The target is a phage tail protein from Brachybacterium, or possibly one domain of it.

Target sequence: MPNAIPATPADGNVKVVIATAVAGDIPTLAELTAAVDISCYLTADGFAYAVEQAAITDERLCSTETFNLPGRKTTTLALTGIDNTNSPLEDEYNEMADTLTEGAQRYAVYRSGLPYDAPFAAGQKVRVIPFLTGVKTEIAPEANSVLRSTWATFPNGPSQLVTLAA

Starting binder sequence: SNDDEEEDERVRQILEQILRNLERMLRRIKKSGSSLDEERYDRLYRVWMELFAENASRASEEVERLFRETRELLREIRRY

Predicted complex (target, then binder):
């Protein structure tokens, strides 16, 4: 049976940029326009974002039941993408590796639901993930594949879903 | 004031990013003969114009230099 609720395909409908500055809780269009678009550098699984939330166990003397409350959130993010370092392509096509400088504060801004090449605009909803950039690890070369690296990140602020303003 | 200094630093960071984006565009045009990405260029130029209009009269010397350097690069790219 077909699904009665229509759905948006994921492929081609995800945009990720890396900003160096986001002054408030909501990125400005200027900050996003200046940011490095890594959507076409990321491998299909290369934006590995997760939030886990612990449960607080609530056991009270007056209760015959154990209840859970929401607890601490932990954000993880790993970035995997094309790395043209040392290649003849490096001068023109190495933005992801160039911006992910070890130790630097960066902001991943993730949008789904619109084509990757649609510009950011007011009213769109984006996820903002502040992080310190970690170590780059080159992925072992494989036949019939392109050279890639994985960057560790250390999220250091809340992962927030925000609506872009004008 | 502290608000003016914070805004100057924000503007500096955005201008440095715009400058690097424009340098990359120019390298692509010069090395591979790629066409100018007109939409990307226009968006970056608009951001530059808006920042300039809002900040130029109170900009630090460093930010004033970045405005000029970025404008020169915008002009150079347009010649192609």
């Amino acid at each position: 049976m077909p699904n009665a609720i229509p759905a948006t395909p994921a492929d081609g409908n995800v945009k990720v940029v890396i900003a160096t500055a986001v002054a408030g809780d909501i990125p400005t269009l200027a900050e996003l326009t200046a940011a490095v678009d890594i959507s076409c550098y990321l491998t299909a699984d290369g934006f590995a974002y997760a939030v886990e939330q612990a449960a607080i166990t609530d056991e009270r003397l007056c209760s015959t039941e154990t209840f859970n409350l929401p607890g601490r959130k932990t954000t993880t993010l790993a970035l995997t993408g094309i790395d043209n370092t040392n290649s003849p392509l490096e001068d023109e096509y190495n933005e992801m590796a160039d911006t992910l400088t070890e130790g630097a504060q960066r902001y991943a801004v993730y949008r789904s639901g619109l084509p990757y090449d649609a510009p950011f605009a007011a009213g769109q909803k984006v996820r903002v993930i502040p992080f310190l950039t970690g170590v780059k690890t080159e992925i072992a070369p494989e036949a019939n594949s392109v050279l890639r690296s994985t960057w560790a990140t250390f999220p250091n602020g809340p992962s927030q879903l925000v609506t872009l303003a004008a | 004031s502290n608000d003016d200094e914070e805004e100057d630093e924000r503007v500096r960071q955005i201008l440095e990013q715009i400058l690097r984006n424009l340098e990359r565009m120019l390298r692509r045009i010069k090395k591979s003969g790629s066409s100018l990405d007109e939409e990307r260029y226009d968006r970056l130029y608009r951001v530059w114009m808006e920042l300039f209009a809002e900040n130029a009269s109170r900009a630090s010397e460093e930010v004033e230099r970045l405005f000029r350097e970025t404008r020169e690069l915008l002009r150079e790219i347009r010649r192609y």

All structures and all effects on binding described here are computed predictions, not measurements.

## Step 1: Positions 14 and 28

What does Ile14→Met + Arg28→Tyr do to the starting binder? Both sit on its first helix, where Ile14 rests against target Glu31. Arg28 lies against target Glu92 and Tyr93, hydrogen-bonds to the Glu92 backbone and forms a salt bridge with Glu95.

The modelled interaction gets much weaker, so the starting design remains the template, the best version to date and the base for the next swaps. No reliable binding position emerges. Losing a positive charge beside the glutamates is a plausible cause, though either swap could be responsible.

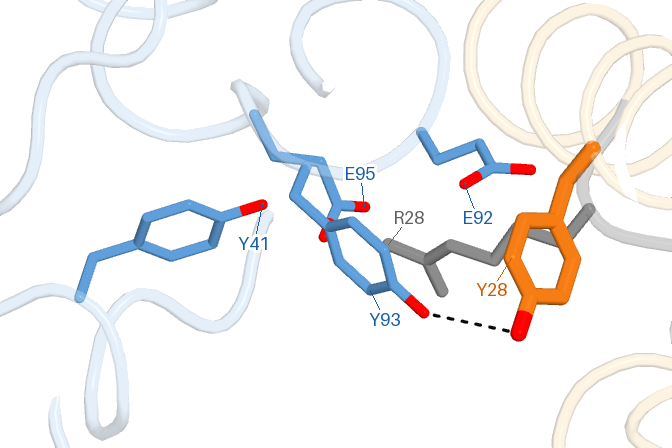
Arg28→Tyr near target Glu92, Tyr93 and Glu95, with the old side chain gray, the new one orange and target residues blue. These views use one predicted model apiece and draw its polar contacts as dashes; the text counts only contacts that most of the models share.

## Step 2: Positions 28 and 40

How does Arg28→Thr + Arg40→Gln fare? Arg28 engages target Glu92, Tyr93 and Glu95, while Arg40, on the second helix, hydrogen-bonds to the backbone of target Thr33 and Ala35.

The modelled interaction weakens sharply, and the template stays. The binder's placement is again uncertain. Threonine is short and uncharged, and glutamine has less reach than arginine, so both sites may suffer.

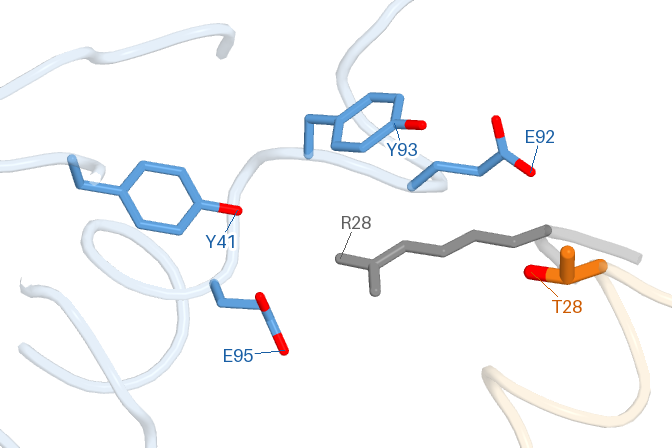
Arg28→Thr beside target Glu92, Tyr93 and Glu95.

## Step 3: Position 10

What follows from Arg10→Tyr? Early in the first helix, Arg10 touches target Ala23 and makes a salt bridge with Glu31.

The modelled interaction becomes much stronger, and this design is the new template. Tyr10 lies against target Ala21, Ala23 and Glu31 and hydrogen-bonds to Glu31, although binder Lys31 loses some contact with target Asp91. The ring probably covers the small, nonpolar alanines better while keeping a polar link to the glutamate.

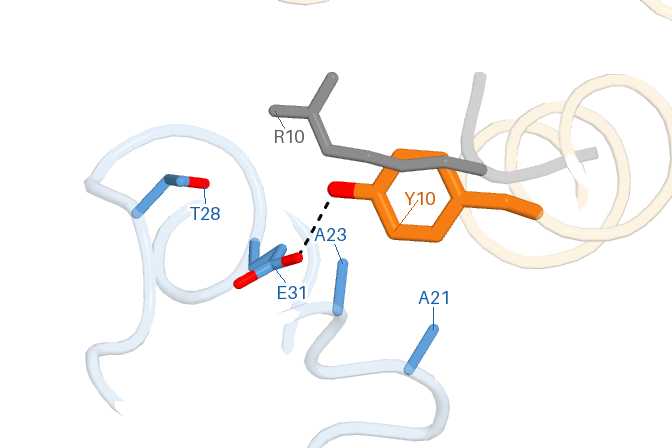
Arg10→Tyr with target Ala21, Ala23 and Glu31.

## Step 4: Position 17

What happens with Gln17→Trp? In the middle of the first helix, Gln17 hydrogen-bonds to target Thr20 and nestles against Thr20 and Ala34.

The result is a far weaker modelled interaction, and the swap is dropped. The binder has no dependable placement. Tryptophan is likely too bulky here and may be unable to reproduce the amide's hydrogen bond.

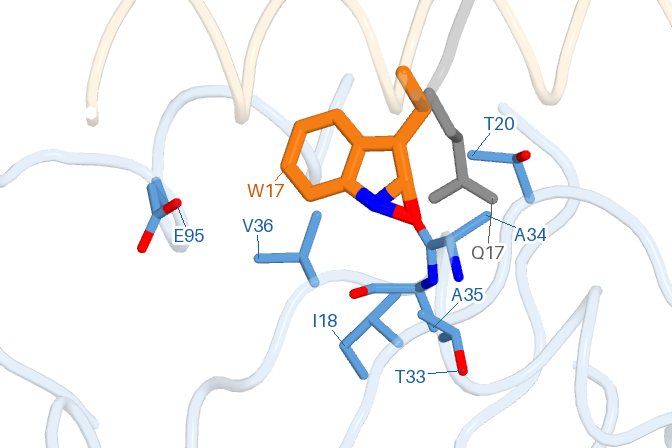
Gln17→Trp among target Thr20, Thr33, Ala34 and Val36.

## Step 5: Positions 18 and 24

What is the effect of Ile18→Ala + Arg24→Ala, both on the first helix? Ile18 touches target Ala34. In the template, Arg24 leans on target Glu95 and forms a salt bridge with Asp98.

The modelled interaction is about the same, so the template is kept. The new alanines only graze Ala34 and Glu95. Binder Gln17 shifts from target Ala34 to Val36, and binder Gln13 and Asn21 gain hydrogen bonds with target Thr20 and Ala35, respectively. Either the original side chains add little or these adjustments compensate.

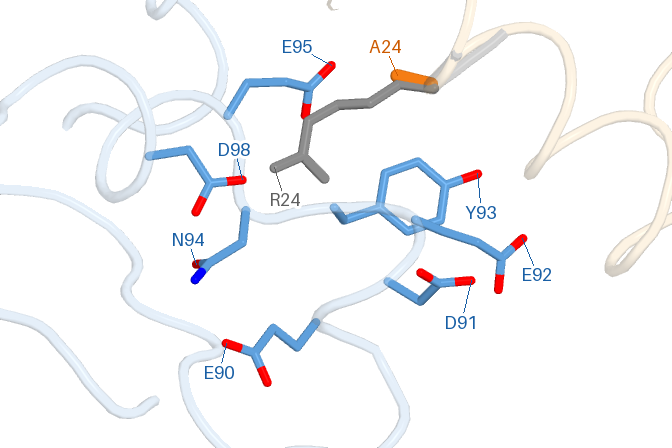
Arg24→Ala near target Glu95 and Asp98.

## Step 6: Positions 14 and 27

Where does Ile14→Ser + Arg27→Ile lead? Ile14 meets target Glu31, and Arg27, farther along the same helix, lies against target Asp91 and hydrogen-bonds to its backbone.

The modelled interaction gets weaker, and neither swap is kept. Ser14 only brushes target Ala21, while Ile27 touches Asp91 and Glu92 without a hydrogen bond. Binder Arg24 gains contact with target Glu92, but Gln13 leaves target Ala21. Less nonpolar surface at 14 and a missing donor at 27 could each contribute.

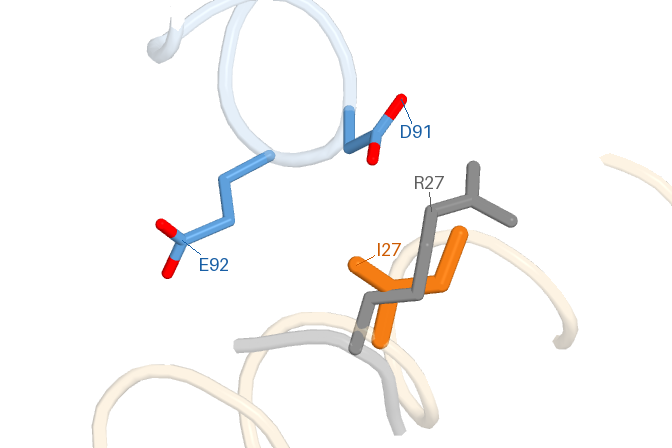
Arg27→Ile beside target Asp91 and Glu92.

## Step 7: Positions 24 and 28

How does the binder respond to Arg24→Lys + Arg28→Asn? These arginines, a helical turn apart, form salt bridges with target Asp98 and Glu95, respectively.

A large drop in the modelled interaction leaves the template unchanged. No trustworthy complex is predicted. Since alanine at 24 is tolerated in step 5, suspicion falls mainly on the short, neutral Asn28.

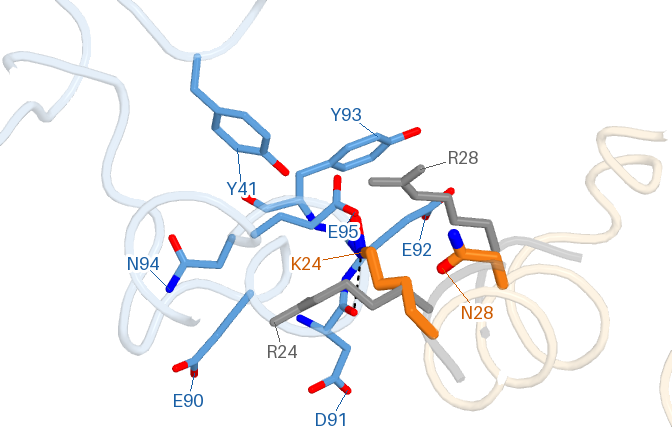
Arg24→Lys + Arg28→Asn facing target Glu92, Tyr93 and Glu95.

## Step 8: Positions 21 and 43

What comes of Asn21→Asp + Arg43→Ile? Asn21, on the first helix, hydrogen-bonds to the backbone of target Ala34. Arg43, on the second, rests against target Pro119.

The modelled interaction is much weaker, and the pair is discarded. Asp21 loses the hydrogen bond and only skims target Thr33, while Ile43 touches Thr33 instead of Pro119. New contacts elsewhere, including a salt bridge from binder Arg24 to target Glu95, do not compensate. Aspartate cannot donate a side-chain hydrogen bond and adds negative charge near an acidic target, which may explain part of the loss.

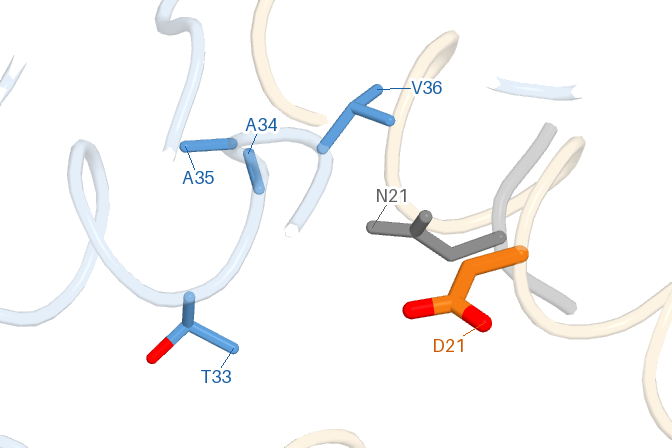
Asn21→Asp near target Thr33, Ala34 and Ala35.

## Step 9: Positions 18 and 27

What does Ile18→Glu + Arg27→Tyr do? Ile18 contacts target Ala34, and Arg27 touches target Asp91 and bonds to its backbone.

This pair weakens the modelled interaction, so the template stands. Glu18 makes no lasting contact, and Tyr27 lies against Asp91 and Glu92 without the hydrogen bond. Binder Lys31 also loses its salt bridge to Asp91. Making the binder more negative probably suits this acidic surface poorly.

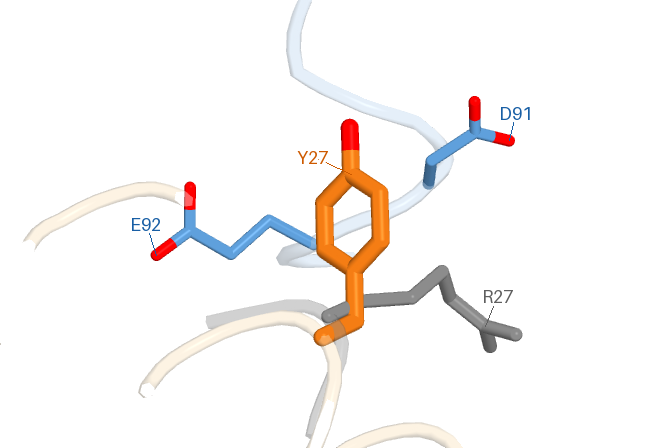
Arg27→Tyr beside target Asp91 and Glu92.

## Step 10: Positions 10 and 24

What happens with Tyr10→Lys + Arg24→Lys? Tyr10 covers target Ala21 and Ala23 and hydrogen-bonds to Glu31, while Arg24 contacts target Glu95 and Asp98.

The modelled interaction becomes far weaker, and both swaps are rejected. The binder's position cannot be predicted with confidence. Given step 3, losing the ring is a likely cause, though Lys24 appears in both this setback and step 7 and may share the blame.

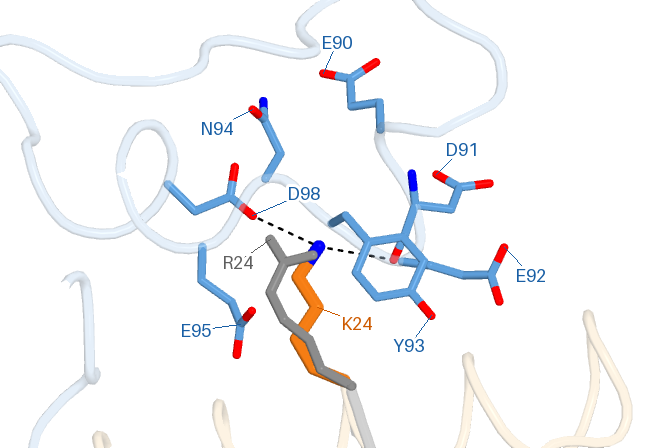
Arg24→Lys near target Glu95 and Asp98.

## Step 11: Position 28

How does Arg28→Glu fare on its own? Arg28 touches target Tyr93, bonds to the Glu92 backbone and pairs with the charge of Glu95.

The modelled interaction weakens greatly, and the template keeps its arginine. No convincing arrangement of the two proteins emerges. Reversing the charge probably turns attraction to Glu92 and Glu95 into repulsion.

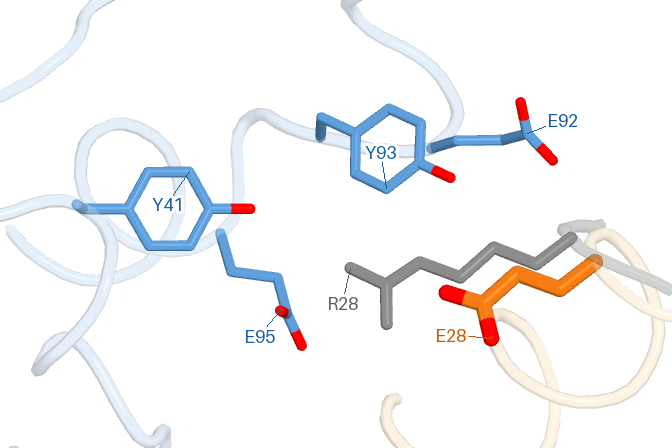
Arg28→Glu facing target Glu92, Tyr93 and Glu95.

## Step 12: Positions 14 and 32

What follows from Ile14→Met + Ser32→Arg? Ile14 touches target Glu31, and Ser32, at the end of the first helix, hydrogen-bonds to target Glu92.

The modelled interaction gets stronger, and both swaps enter the template. Met14 spreads across target Ala21, Ala30, Glu31 and Ala34. Arg32 forms a salt bridge with Glu92 and a hydrogen bond to the backbone of target Pro88. A flexible nonpolar chain seems to suit the alanines, and a long positive one the acidic region, but their shares cannot be separated. Met14's presence here also points to Tyr28 as the problem in step 1.

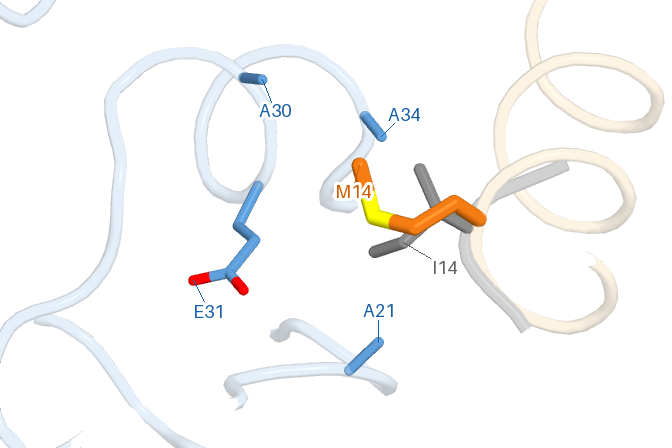
Ile14→Met among target Ala21, Ala30, Glu31 and Ala34.

## Step 13: Positions 34 and 45

What is the effect of Ser34→Glu + Tyr45→Lys? Ser34, in the loop between the binder's helices, only grazes target Tyr93. Tyr45, on the second helix, has no persistent contact with the target.

A stronger modelled interaction makes this the new template. Glu34 hydrogen-bonds to Tyr93, and binder Arg32 now touches that tyrosine too, while Lys45 stays clear of the target. Glutamate's longer reach is a plausible explanation, although an indirect effect of Lys45 remains possible.

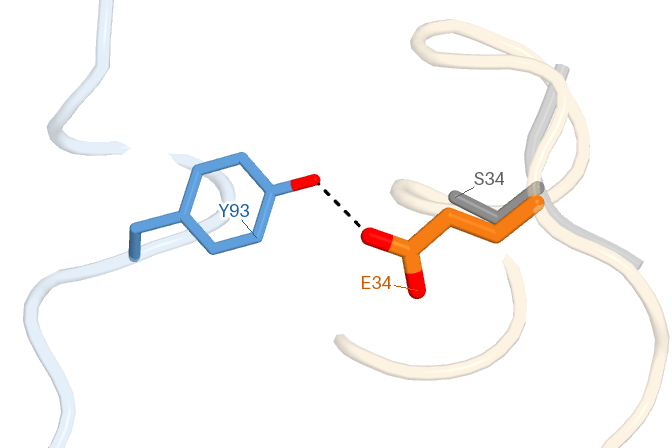
Ser34→Glu beside target Tyr93.

## Step 14: Position 28

Where does Arg28→Phe lead? Arg28 still combines close contact with target Glu92 and Tyr93, a hydrogen bond to the Glu92 backbone and a salt bridge to Glu95.

The modelled interaction is much weaker, and the swap is set aside. Phe28 still lies against Glu92 and Tyr93 but makes neither polar link. Binder Arg24 picks up the Glu92 backbone but loses Asp98, and binder Glu34 loses its bond to Tyr93. Filling the space is apparently not enough without arginine's charge and hydrogen bonding.

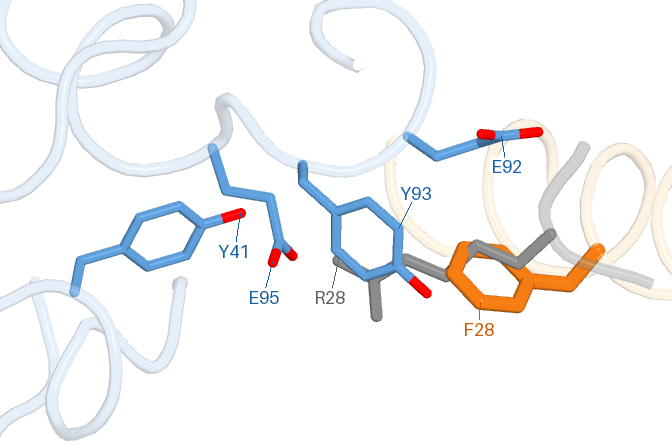
Arg28→Phe with target Glu92, Tyr93 and Glu95.

## Step 15: Positions 13 and 41

What comes of Gln13→Leu + Tyr41→Ala? Gln13, on the first helix, now touches target Thr20. Binder Tyr41, on the second, has no regular partner on the target.

The modelled interaction hardly changes, and the template is retained. Leu13 touches target Ala21, and Ala41 makes no lasting contact. Binder Glu34 gains contact with Tyr93, while Arg40 loses its bonds to the target backbone, suggesting that those bonds are dispensable or offset here.

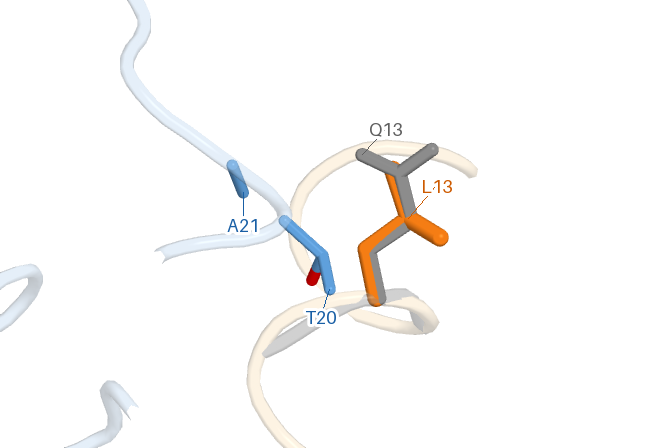
Gln13→Leu near target Thr20 and Ala21.

## Step 16: Positions 31 and 38

What does Lys31→Arg + Glu38→Arg do? Binder Lys31, late in the first helix, forms salt bridges with target Asp91 and Glu92. Glu38, on the second helix, does not consistently touch the target.

The modelled interaction holds level, so neither swap is adopted. Arg31 makes the same salt bridges, and Arg38 finds no partner. Either positive side chain seems to serve at 31.

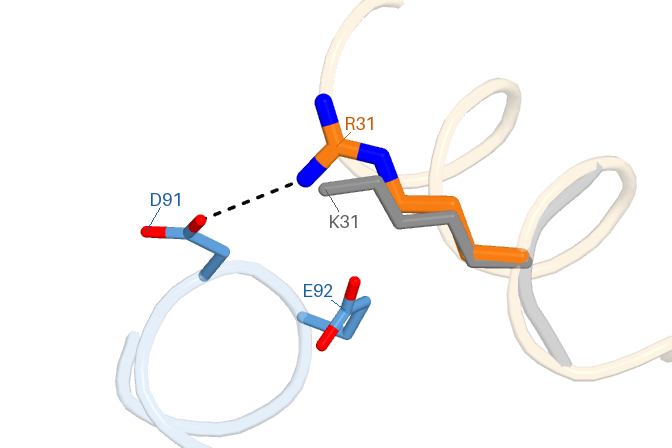
Lys31→Arg beside target Asp91 and Glu92.

## Step 17: Positions 21 and 55

How does Asn21→Gln + Asn55→His fare? Asn21 hydrogen-bonds to the backbone of target Ala34, while Asn55, on the second helix, makes no sustained target contact.

The modelled interaction is essentially unchanged, and the template stays. Gln21 bonds to the backbone of both Ala34 and Ala35, and His55 remains uninvolved. Unlike aspartate in step 8, glutamine keeps a neutral amide donor, which probably matters more than its length.

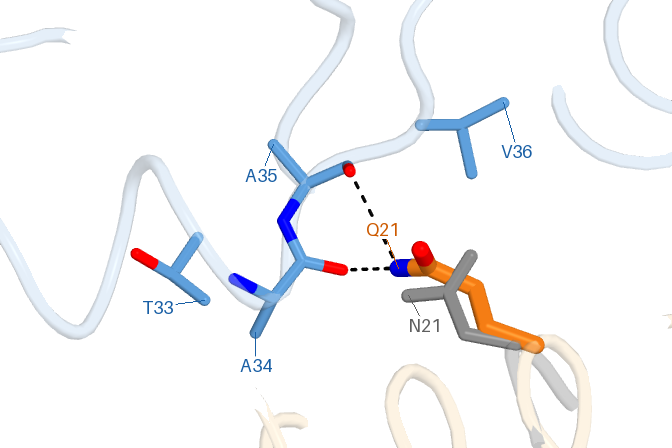
Asn21→Gln near target Ala34 and Ala35.

## The resulting design

The best design is the template from step 13, carrying Arg10→Tyr + Ile14→Met + Ser32→Arg + Ser34→Glu + Tyr45→Lys. Its modelled interaction is much stronger than the starting binder's, and its interface is predicted with confidence.

Final binder sequence: SNDDEEEDEYVRQMLEQILRNLERMLRRIKKRGESLDEERYDRLKRVWMELFAENASRASEEVERLFRETRELLREIRRY

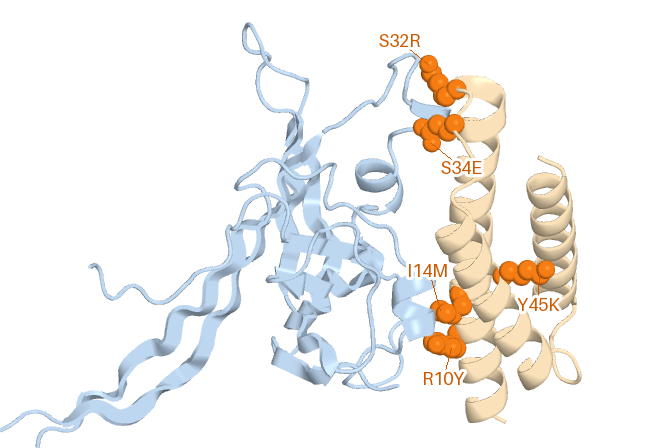
The final complex, with the target pale blue, the binder pale orange and the side chains that differ from the start as orange spheres.

The predictions favor a binder whose first helix spans two kinds of surface. Over target Ala21, Ala23, Ala30, Glu31 and Ala34, they favor tyrosine at binder position 10 and, less certainly, methionine at 14. Between the two surfaces, they favor neutral amides at 17 and 21 that hydrogen-bond to target Thr20 and the Ala34 backbone.

Over target Asp91, Glu92 and Glu95, they favor long positive side chains: arginine at 28 above all, probably arginine at 27 and 32, and lysine or arginine at 31. Glutamate at binder position 34 may add a useful bond to target Tyr93. The second helix touches target Ala30, Thr33, Ala35 and Pro119, but its needs are less well defined.

The clearest things to avoid are replacing Arg28 and putting tryptophan at 17. On evidence from paired swaps, the predictions also disfavor lysine at 10, serine at 14 and acidic residues at 18 or 21.